# Design review: a minibinder for holo-[acyl-carrier-protein] synthase

The site on this holo-[acyl-carrier-protein] synthase from Candidatus Kaiserbacteria posed the problem of covering β-strands that mix greasy side chains with small polar ones, bordered by a polar, charged loop. A three-helix binder of 63 residues had to bury the nonpolar surface without stranding hydrogen-bonding groups. All structures here were modelled, and every effect on binding was a computational judgment of the modelled interface, not a measurement.

Target sequence: MGKIAAPLGIGVDIEEIKRFRGKKLPRDERFLKTIFTPRELTYCFGKSDPGSHLAARFAAKEAAWKALTAAKKLNSHLAPFLRDVEILNETNGVPRMTFFSPKLRMRSASVSLAHSRTYAIAIVCVS

Starting binder: MKKITLEDLVKFLKEQGLDEIADIIVDQFEGVKEKLDDDESEEEYDELLSEFAKNVKKMLKNQ

Predicted complex (target, then binder):
């Protein structure tokens, strides 16, 4: 295996899925919109277990925040950052992370997600 | 297919010069492991870790 070029920053986050299990639209829309974009909500609530998909995206957003903060490319708090990033799956199922903030739009990020019954985990590499 | 252990993932990351990330991953999974209290949750932990490790290796190889 060849050497891997070092990314600008890497972040990892694990979240309990129960934090999002039982969330419903429209009942929980106000809370969920503080974290997720409308497209993310449409995607996640189209799944049989929305909670696991919501938790994975929240974990990915926290992982991205850690990666960018560690690389000193971001100094904001987590909360306002959550809506500046979006994770959607391409048609082949591969997750794609997009930043909306003007200062971050030129950044590229790779994201990988996994989940079990209880936990979701994400890793984000920013370059 | 063989399950990938935390030790396997840590070894891989250190070989790539990503020791700080390996330490972060260890801390995250140790926190989960401390909450395990039966065989089912231990099996869930092993499966999550193996899936995560496979995905990390794939992601880093495609960088």
């Amino acid at each position: 295996m060849g050497k891997i070029a070092a990314p600008l920053g890497i972040g990892v986050d694990i979240e309990e899925i129960k934090r999002f299990r039982g969330k419903k639209l429209p009942r929980d829309e106000r809370f969920l919109k503080t974290i997720f974009t409308p497209r993310e909500l449409t995607y996640c609530f189209g799944k049989s277990d929305p909670g696991s998909h919501l938790a994975a995206r929240f974990a990915a957003k926290e992982a991205a925040w850690k990666a960018l903060t560690a690389a000193k490319k971001l100094n904001s708090h987590l909360a306002p950052f959550l809506r500046d990033v979006e994770i959607l799956n391409e048609t082949n199922g591969v997750p794609r992370m997009t930043f909306f903030s003007p200062k971050l739009r030129m950044r590229s990020a790779s994201v990988s997600l996994a989940h079990s019954r209880t936990y979701a985990i994400a890793i984000v590499c920013v370059s | 297919m063989k399950k990938i252990t935390l030790e396997d993932l840590v070894k891989f990351l250190k070989e790539q010069g990503l020791d700080e990330i390996a330490d972060i991953i260890v801390d995250q999974f140790e926190g989960v492991k401390e909450k395990l209290d039966d065989d089912e949750s231990e099996e869930e932990y092993d499966e999550l870790l193996s899936e995560f490790a496979k995905n990390v290796k794939k992601m880093l190889k495609n960088q």

Mutations always refer to the binder, and each candidate was made from, and compared with, the best design so far, the incumbent.

1. Leu48→Ser altered a helix 3 residue that lay against target Ala114, His115, Ser116 and Ile121. The mutation was predicted to be severely damaging. No reliable binding geometry emerged, probably because a small hydroxyl side chain could not cover the patch that leucine had buried.

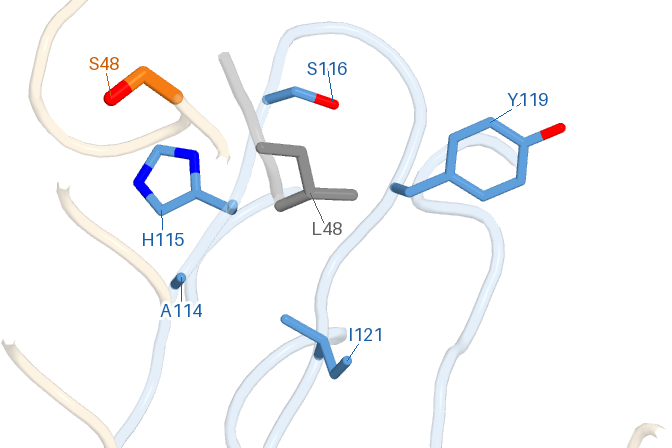
Leu48→Ser laid onto the earlier pose near target Ala114, His115, Ser116 and Ile121, with the old side chain gray, the new one orange and target residues blue. In every panel, a dashed line is a polar contact in that particular model; the discussion ignores those that don't recur across predictions.

2. Val32→Ile enlarged a helix 2 residue that touched target Ile14 and Tyr119. It was predicted to be advantageous and became the incumbent. The binder shifted, setting Ile32 against target Val12, Asp13 and Ile14, while binder Gln28 moved its hydrogen bond from the backbone of target Ile14 to that of Ile10. The extra carbon may have suited this largely aliphatic strand.

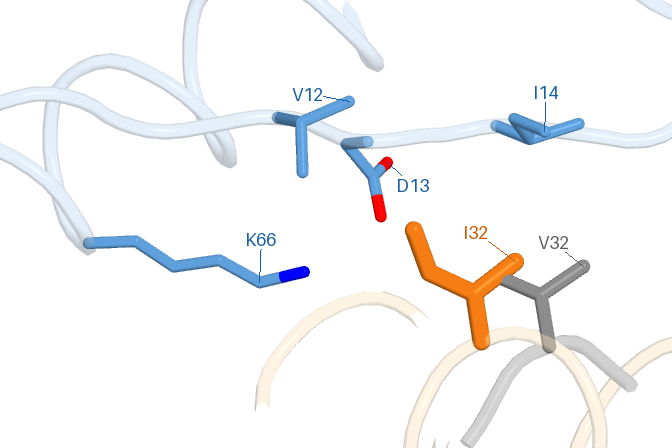
Val32→Ile by target Val12, Asp13 and Ile14, with the old binder laid onto the new pose.

3. Phe12→Leu/Phe52→Leu removed two rings, one in helix 1 touching target Ile4 and one in helix 3 covering target Val12, Ile121 and Ile123. This candidate was a poorer predicted binder. Its placement was uncertain; lost nonpolar bulk at either position could have been responsible.

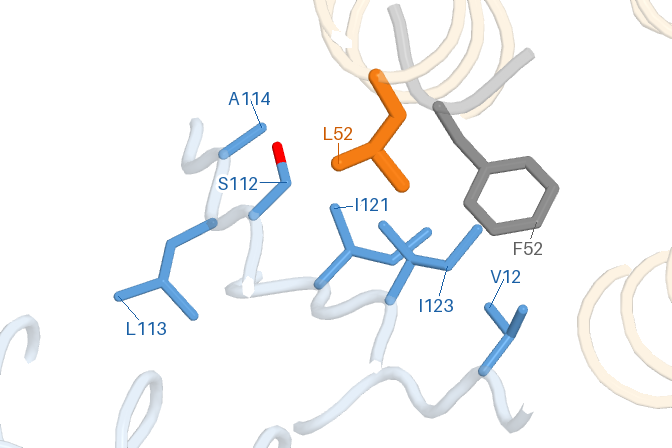
Phe52→Leu near target Val12, Ile121 and Ile123.

4. Phe29→Tyr/Leu48→Ile/Gln63→Met changed three contacts. Phe29 had met target Val12 and Ile14, Leu48 had met target His115, Tyr119 and Ile121, and the terminal Gln63 had touched target Pro7 and hydrogen-bonded to the Ala5 backbone. The combination was predicted to be deleterious. The complex could not be modelled with confidence, leaving the added hydroxyl, new branching and lost amide all suspect.

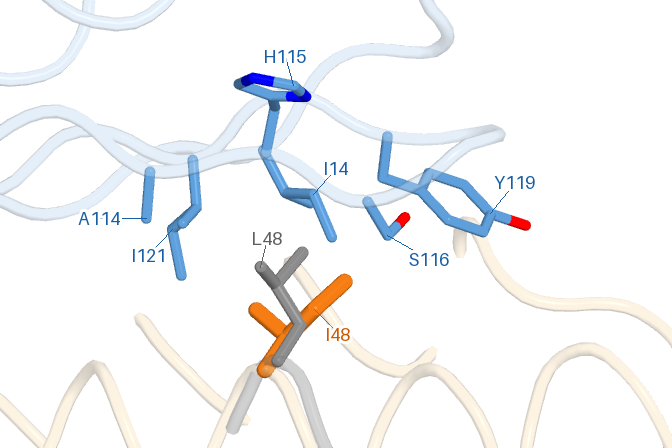
Leu48→Ile near target His115, Tyr119 and Ile121.

5. Gln63→Phe replaced that same amide beside target Ala5 and Pro7. The prediction was for a poorer binder. The ring reached target Pro7, Cys125 and Ser127, but the binder moved, and hydrogen bonds to the target's Ala5 and Ile10 backbone disappeared. New nonpolar contact apparently did not repay those losses.

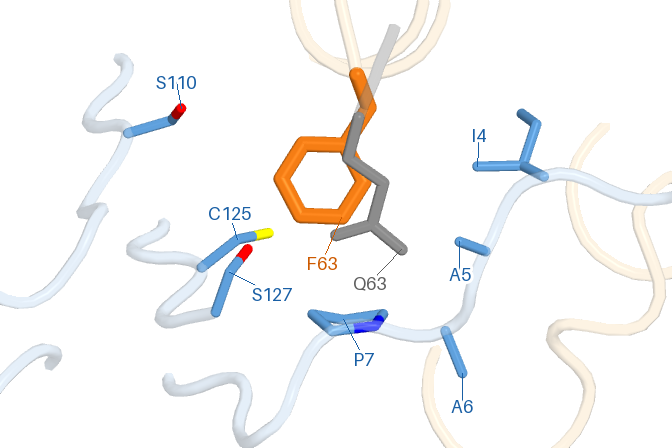
Gln63→Phe among target Ala5, Pro7, Cys125 and Ser127.

6. Phe12→Asn/Glu40→Met removed a ring from target Ile4 and a helix 3 carboxylate that paired with target Lys18, lay near the like-charged Glu16 and touched Thr118 and Tyr119. Together they were predicted to be highly damaging. No dependable pose remained, perhaps because asparagine suited Ile4 poorly or because the salt bridge was gone.

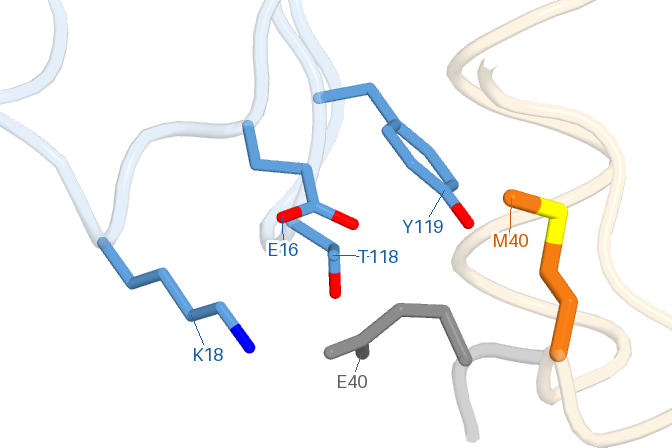
Glu40→Met laid onto the earlier pose near target Glu16, Lys18, Thr118 and Tyr119.

7. Asp37→Glu/Phe52→Ser/Leu60→Ser lengthened a loop acid that paired with target Lys18, and replaced hydrophobes touching target Val12, Ile121 and Ile123 (Phe52) and Pro7 (Leu60). The result was a poorer predicted binder. Its position was unresolved, with the two serines the likelier cause, since both gave up nonpolar cover.

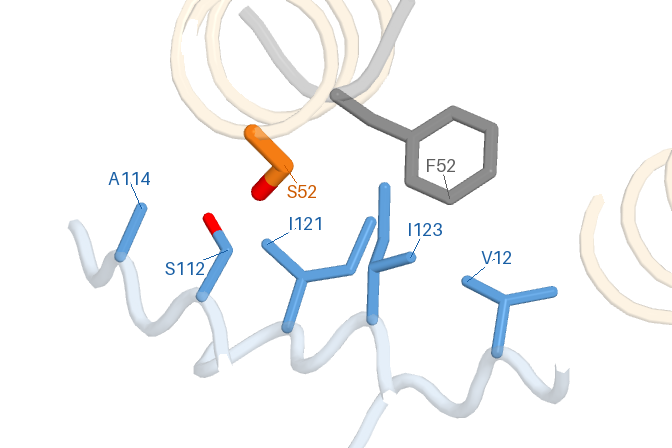
Phe52→Ser near target Val12, Ile121 and Ile123.

8. Phe12→Trp/Lys35→Gly/Ser41→Gly enlarged the ring on target Ile4 and deleted two side chains. Lys35 had formed salt bridges with target Asp13, Glu15 and Glu62 and a hydrogen bond to the Ile14 backbone; Ser41 had grazed target Tyr119. The set was predicted to be beneficial and was carried forward. Trp12 stayed on Ile4, while the glycines contributed almost no contact. In a shifted pose, binder Ile24 gained target Ile10 and Val12, and binder Phe29 gained target Ile121. This repacking may have outweighed the lost salt bridges, though no single mutation could be credited.

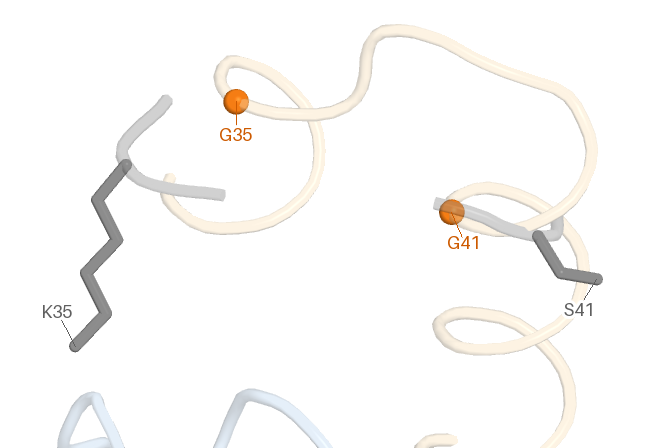
Lys35→Gly/Ser41→Gly, with the old binder laid onto the new pose and no target residue near enough to draw.

9. Glu40→Ala/Phe52→Met/Val56→Arg changed the ring covering target Ala114, Ile121 and Ile123, plus two residues that only brushed the target, Glu40 at Arg117 and Val56 at Ser112 and Ile123. A much poorer binder was predicted. It found no convincing placement, plausibly from losing the ring or putting a charge beside nonpolar strands.

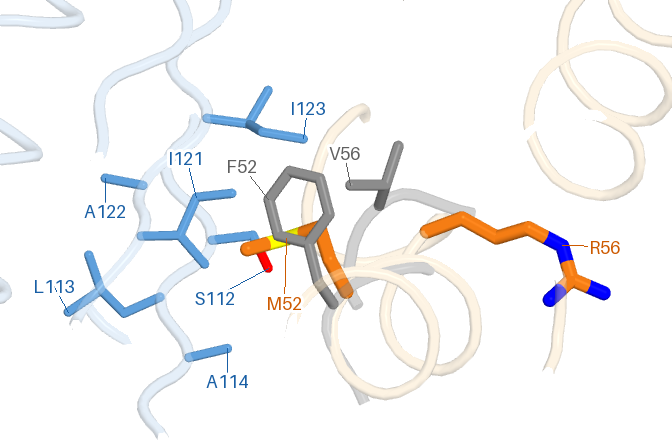
Phe52→Met/Val56→Arg near target Ser112, Ala114, Ile121 and Ile123.

10. Ile24→Thr/Leu60→Gln made two hydrophobes polar, the first lying on target Ile10 and Val12, the second on target Ile4. The pair was predicted to be strongly deleterious. Thr24 kept no consistent contact, and although Gln60 still reached Ile4, binder Trp12, Gln16 and Leu18 all left it. Two nonpolar patches seemed to have loosened together.

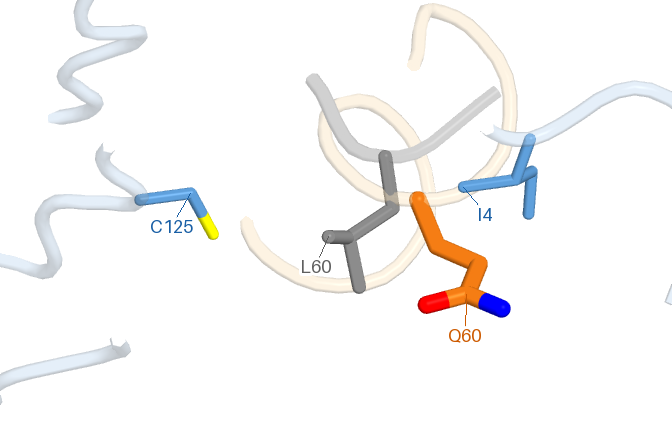
Leu60→Gln beside target Ile4 and Cys125.

11. Gly41→Gln/Leu48→His altered a glycine marginally touching target Arg117 and the leucine over target Ala114, His115, Ser116 and Ile121. This was a far poorer predicted binder. As with serine at position 48, no trustworthy pose formed, consistent with a dislike of polarity there, although Gln41 may have contributed.

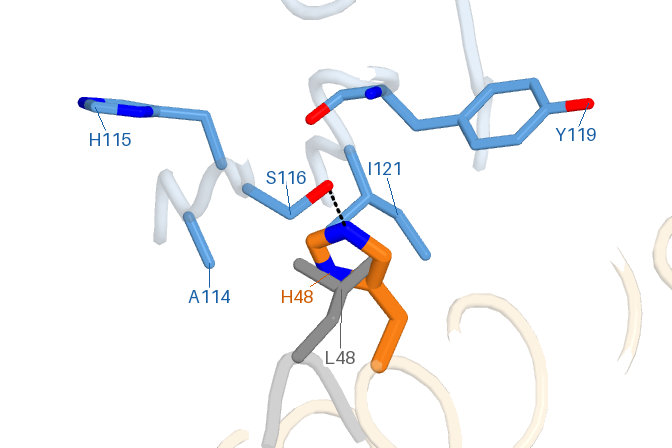
Leu48→His near target Ala114, His115, Ser116 and Ile121.

12. Ile21→Phe/Gln28→Phe/Glu44→Asp changed helix 2 residues on target Pro7 and Ile10 (Ile21) and Val12 and Ile14 (Gln28). It also shortened Glu44, which had hydrogen-bonded to target Ser116, Thr118 and the loop backbone and formed a salt bridge with Arg117. The predicted effect was very damaging. Both rings made wider contacts, but Asp44 only skimmed the loop, suggesting that it was too short to sustain the polar network.

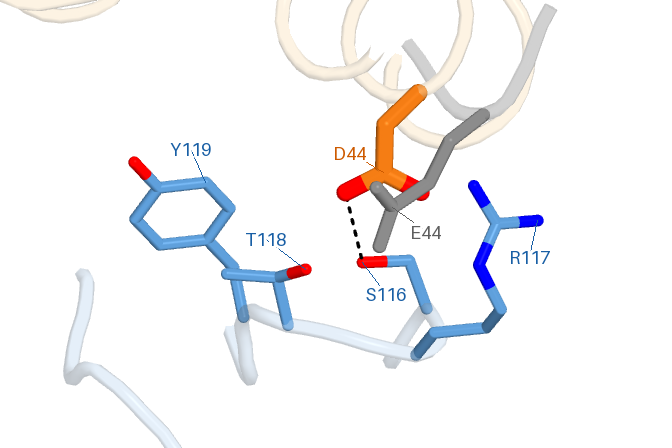
Glu44→Asp beside target Ser116, Arg117, Thr118 and Tyr119.

13. Gln16→Ala trimmed a helix 1 residue resting on target Ile4. It was predicted to be deleterious. Ala16 kept that contact and added a backbone-to-backbone hydrogen bond, yet binder Leu18, Ile24 and Leu60 lost target Ala6, Ile10 and Ile4, respectively. Glutamine may have helped seat the surrounding residues.

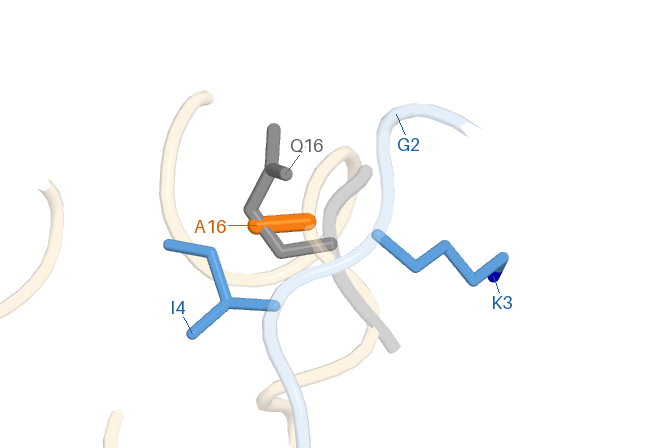
Gln16→Ala beside target Gly2, Lys3 and Ile4.

14. Gln28→Ala trimmed the helix 2 amide lying over target Val12 and Ile14. This gave a better predicted binder and a new incumbent. Ala28 touched only Ile14, so the contacts did not explain the gain. Alanine may have favored the helix or avoided burying a polar group.

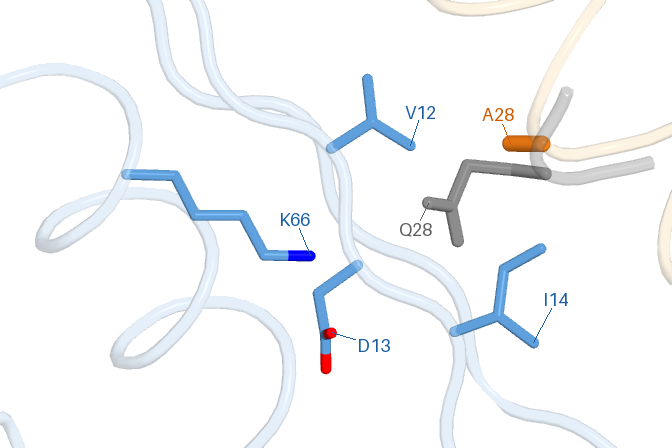
Gln28→Ala near target Val12, Asp13 and Ile14.

15. Ile24→Met/Phe52→Ala changed the residue on target Ile10 and Val12 and removed the ring spanning target Ala114, Ile121, Ala122 and Ile123. The candidate was predicted to be severely damaging. The binder shifted, with Met24 retaining only Ile10, and Ala52 only Ile121 and Ile123. The space vacated by the ring was a likely cause.

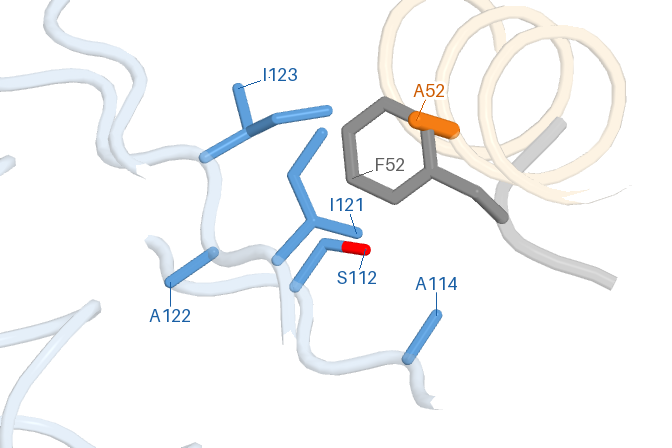
Phe52→Ala near target Ala114, Ile121, Ala122 and Ile123.

16. Phe52→Ala alone removed the same ring from those four target residues. It too was a much poorer predicted binder. Ala52 scarcely reached target Ile121 and Ile123, and a new hydrogen bond from binder Asn55 to target Ser112 did not compensate. Ring loss was thus sufficient for a large decline, presumably by leaving the strands uncovered.

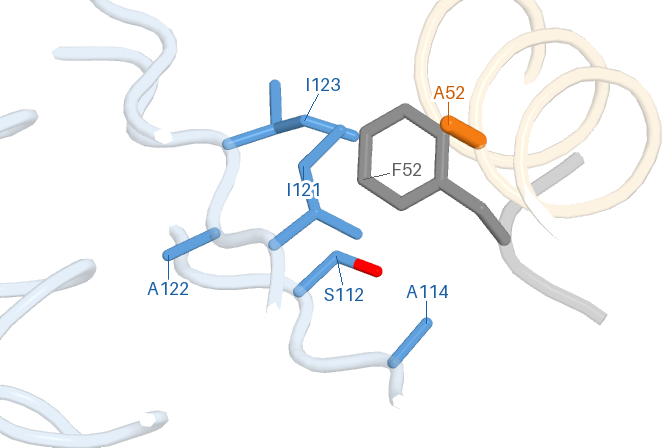
Phe52→Ala near target Ser112, Ile121 and Ile123.

17. Gln16→Trp/Ala28→Trp/Leu60→Trp put indoles where the binder touched target Ile4 (Gln16), met Ile14 (Ala28), and grazed Ile4 and Cys125 (Leu60). The trio was predicted to be deleterious. Trp28 spread across target Val12, Asp13, Ile14 and Ile121, and Trp60 found Pro7, but Trp16 made no lasting contact and binder Trp12 and Leu18 lost Ile4. The bulk may have displaced the target's N-terminal loop.

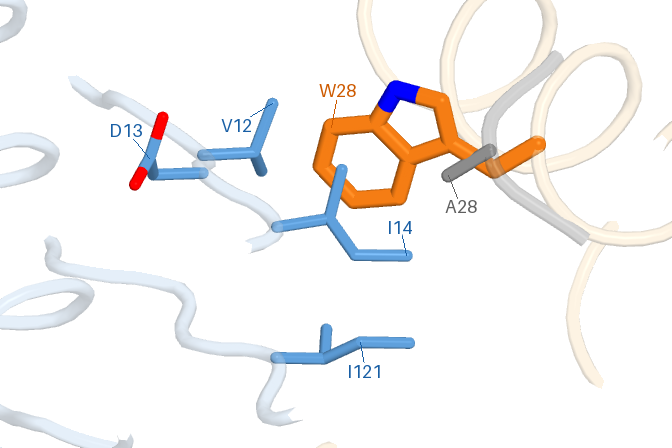
Ala28→Trp by target Val12, Asp13, Ile14 and Ile121, with the old binder laid onto the new pose.

18. Ile24→Met/Gly31→Glu changed the helix 2 residue on target Ile10 and Val12 and a glycine with no stable contact. The pair was predicted to be strongly advantageous and was kept. Met24 spanned target Ile10, Gly11 and Val12, Glu31 lay against Ile14, and binder Leu36 gained target Thr118 and Tyr119. Flexible methionine may have followed the strand better, and replacing glycine may have steadied the helix, but the two effects were not separated.

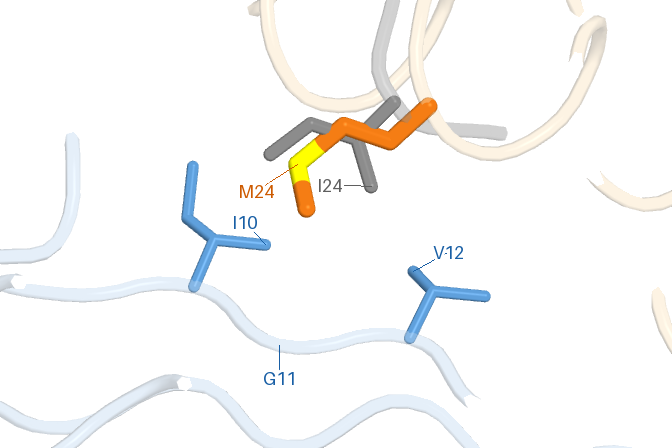
Ile24→Met along target Ile10, Gly11 and Val12.

Candidate 18 was the best overall, a far better predicted binder than the start, with a confidently modelled interface. It carried Phe12→Trp/Ile24→Met/Gln28→Ala/Gly31→Glu/Val32→Ile/Lys35→Gly/Ser41→Gly.

Final binder: MKKITLEDLVKWLKEQGLDEIADMIVDAFEEIKEGLDDDEGEEEYDELLSEFAKNVKKMLKNQ

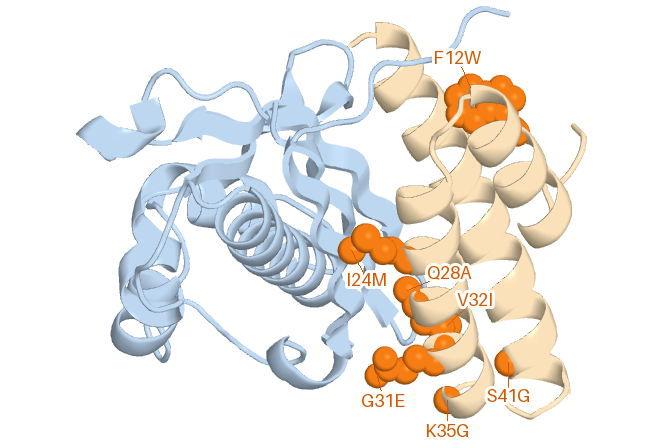
The final complex, with the target pale blue, the binder pale orange and side chains differing from the start as orange spheres.

The predictions favored a hydrophobic center on helix 3, with binder Phe52 over target Ala114, Ile121 and Ile123 and Leu48 against target Ala114 to Ser116. Single mutations supported both positions. Beside them, binder Glu44 anchored the target's Ser116 to Thr118 loop and appeared to need its full length, though it was changed only in combination.

Along the target strand from Ile10 to Ile14, the predictions favored Ala28 and Ile32 on the binder, with Met24 and Glu31 as a pair. Around target Ile4, they favored keeping binder Gln16 and a large ring at position 12, the latter on evidence from combinations only. They disfavored small or polar replacements at binder positions 48 and 52, phenylalanine in place of Gln63, and added aromatic bulk that came at the cost of existing contacts.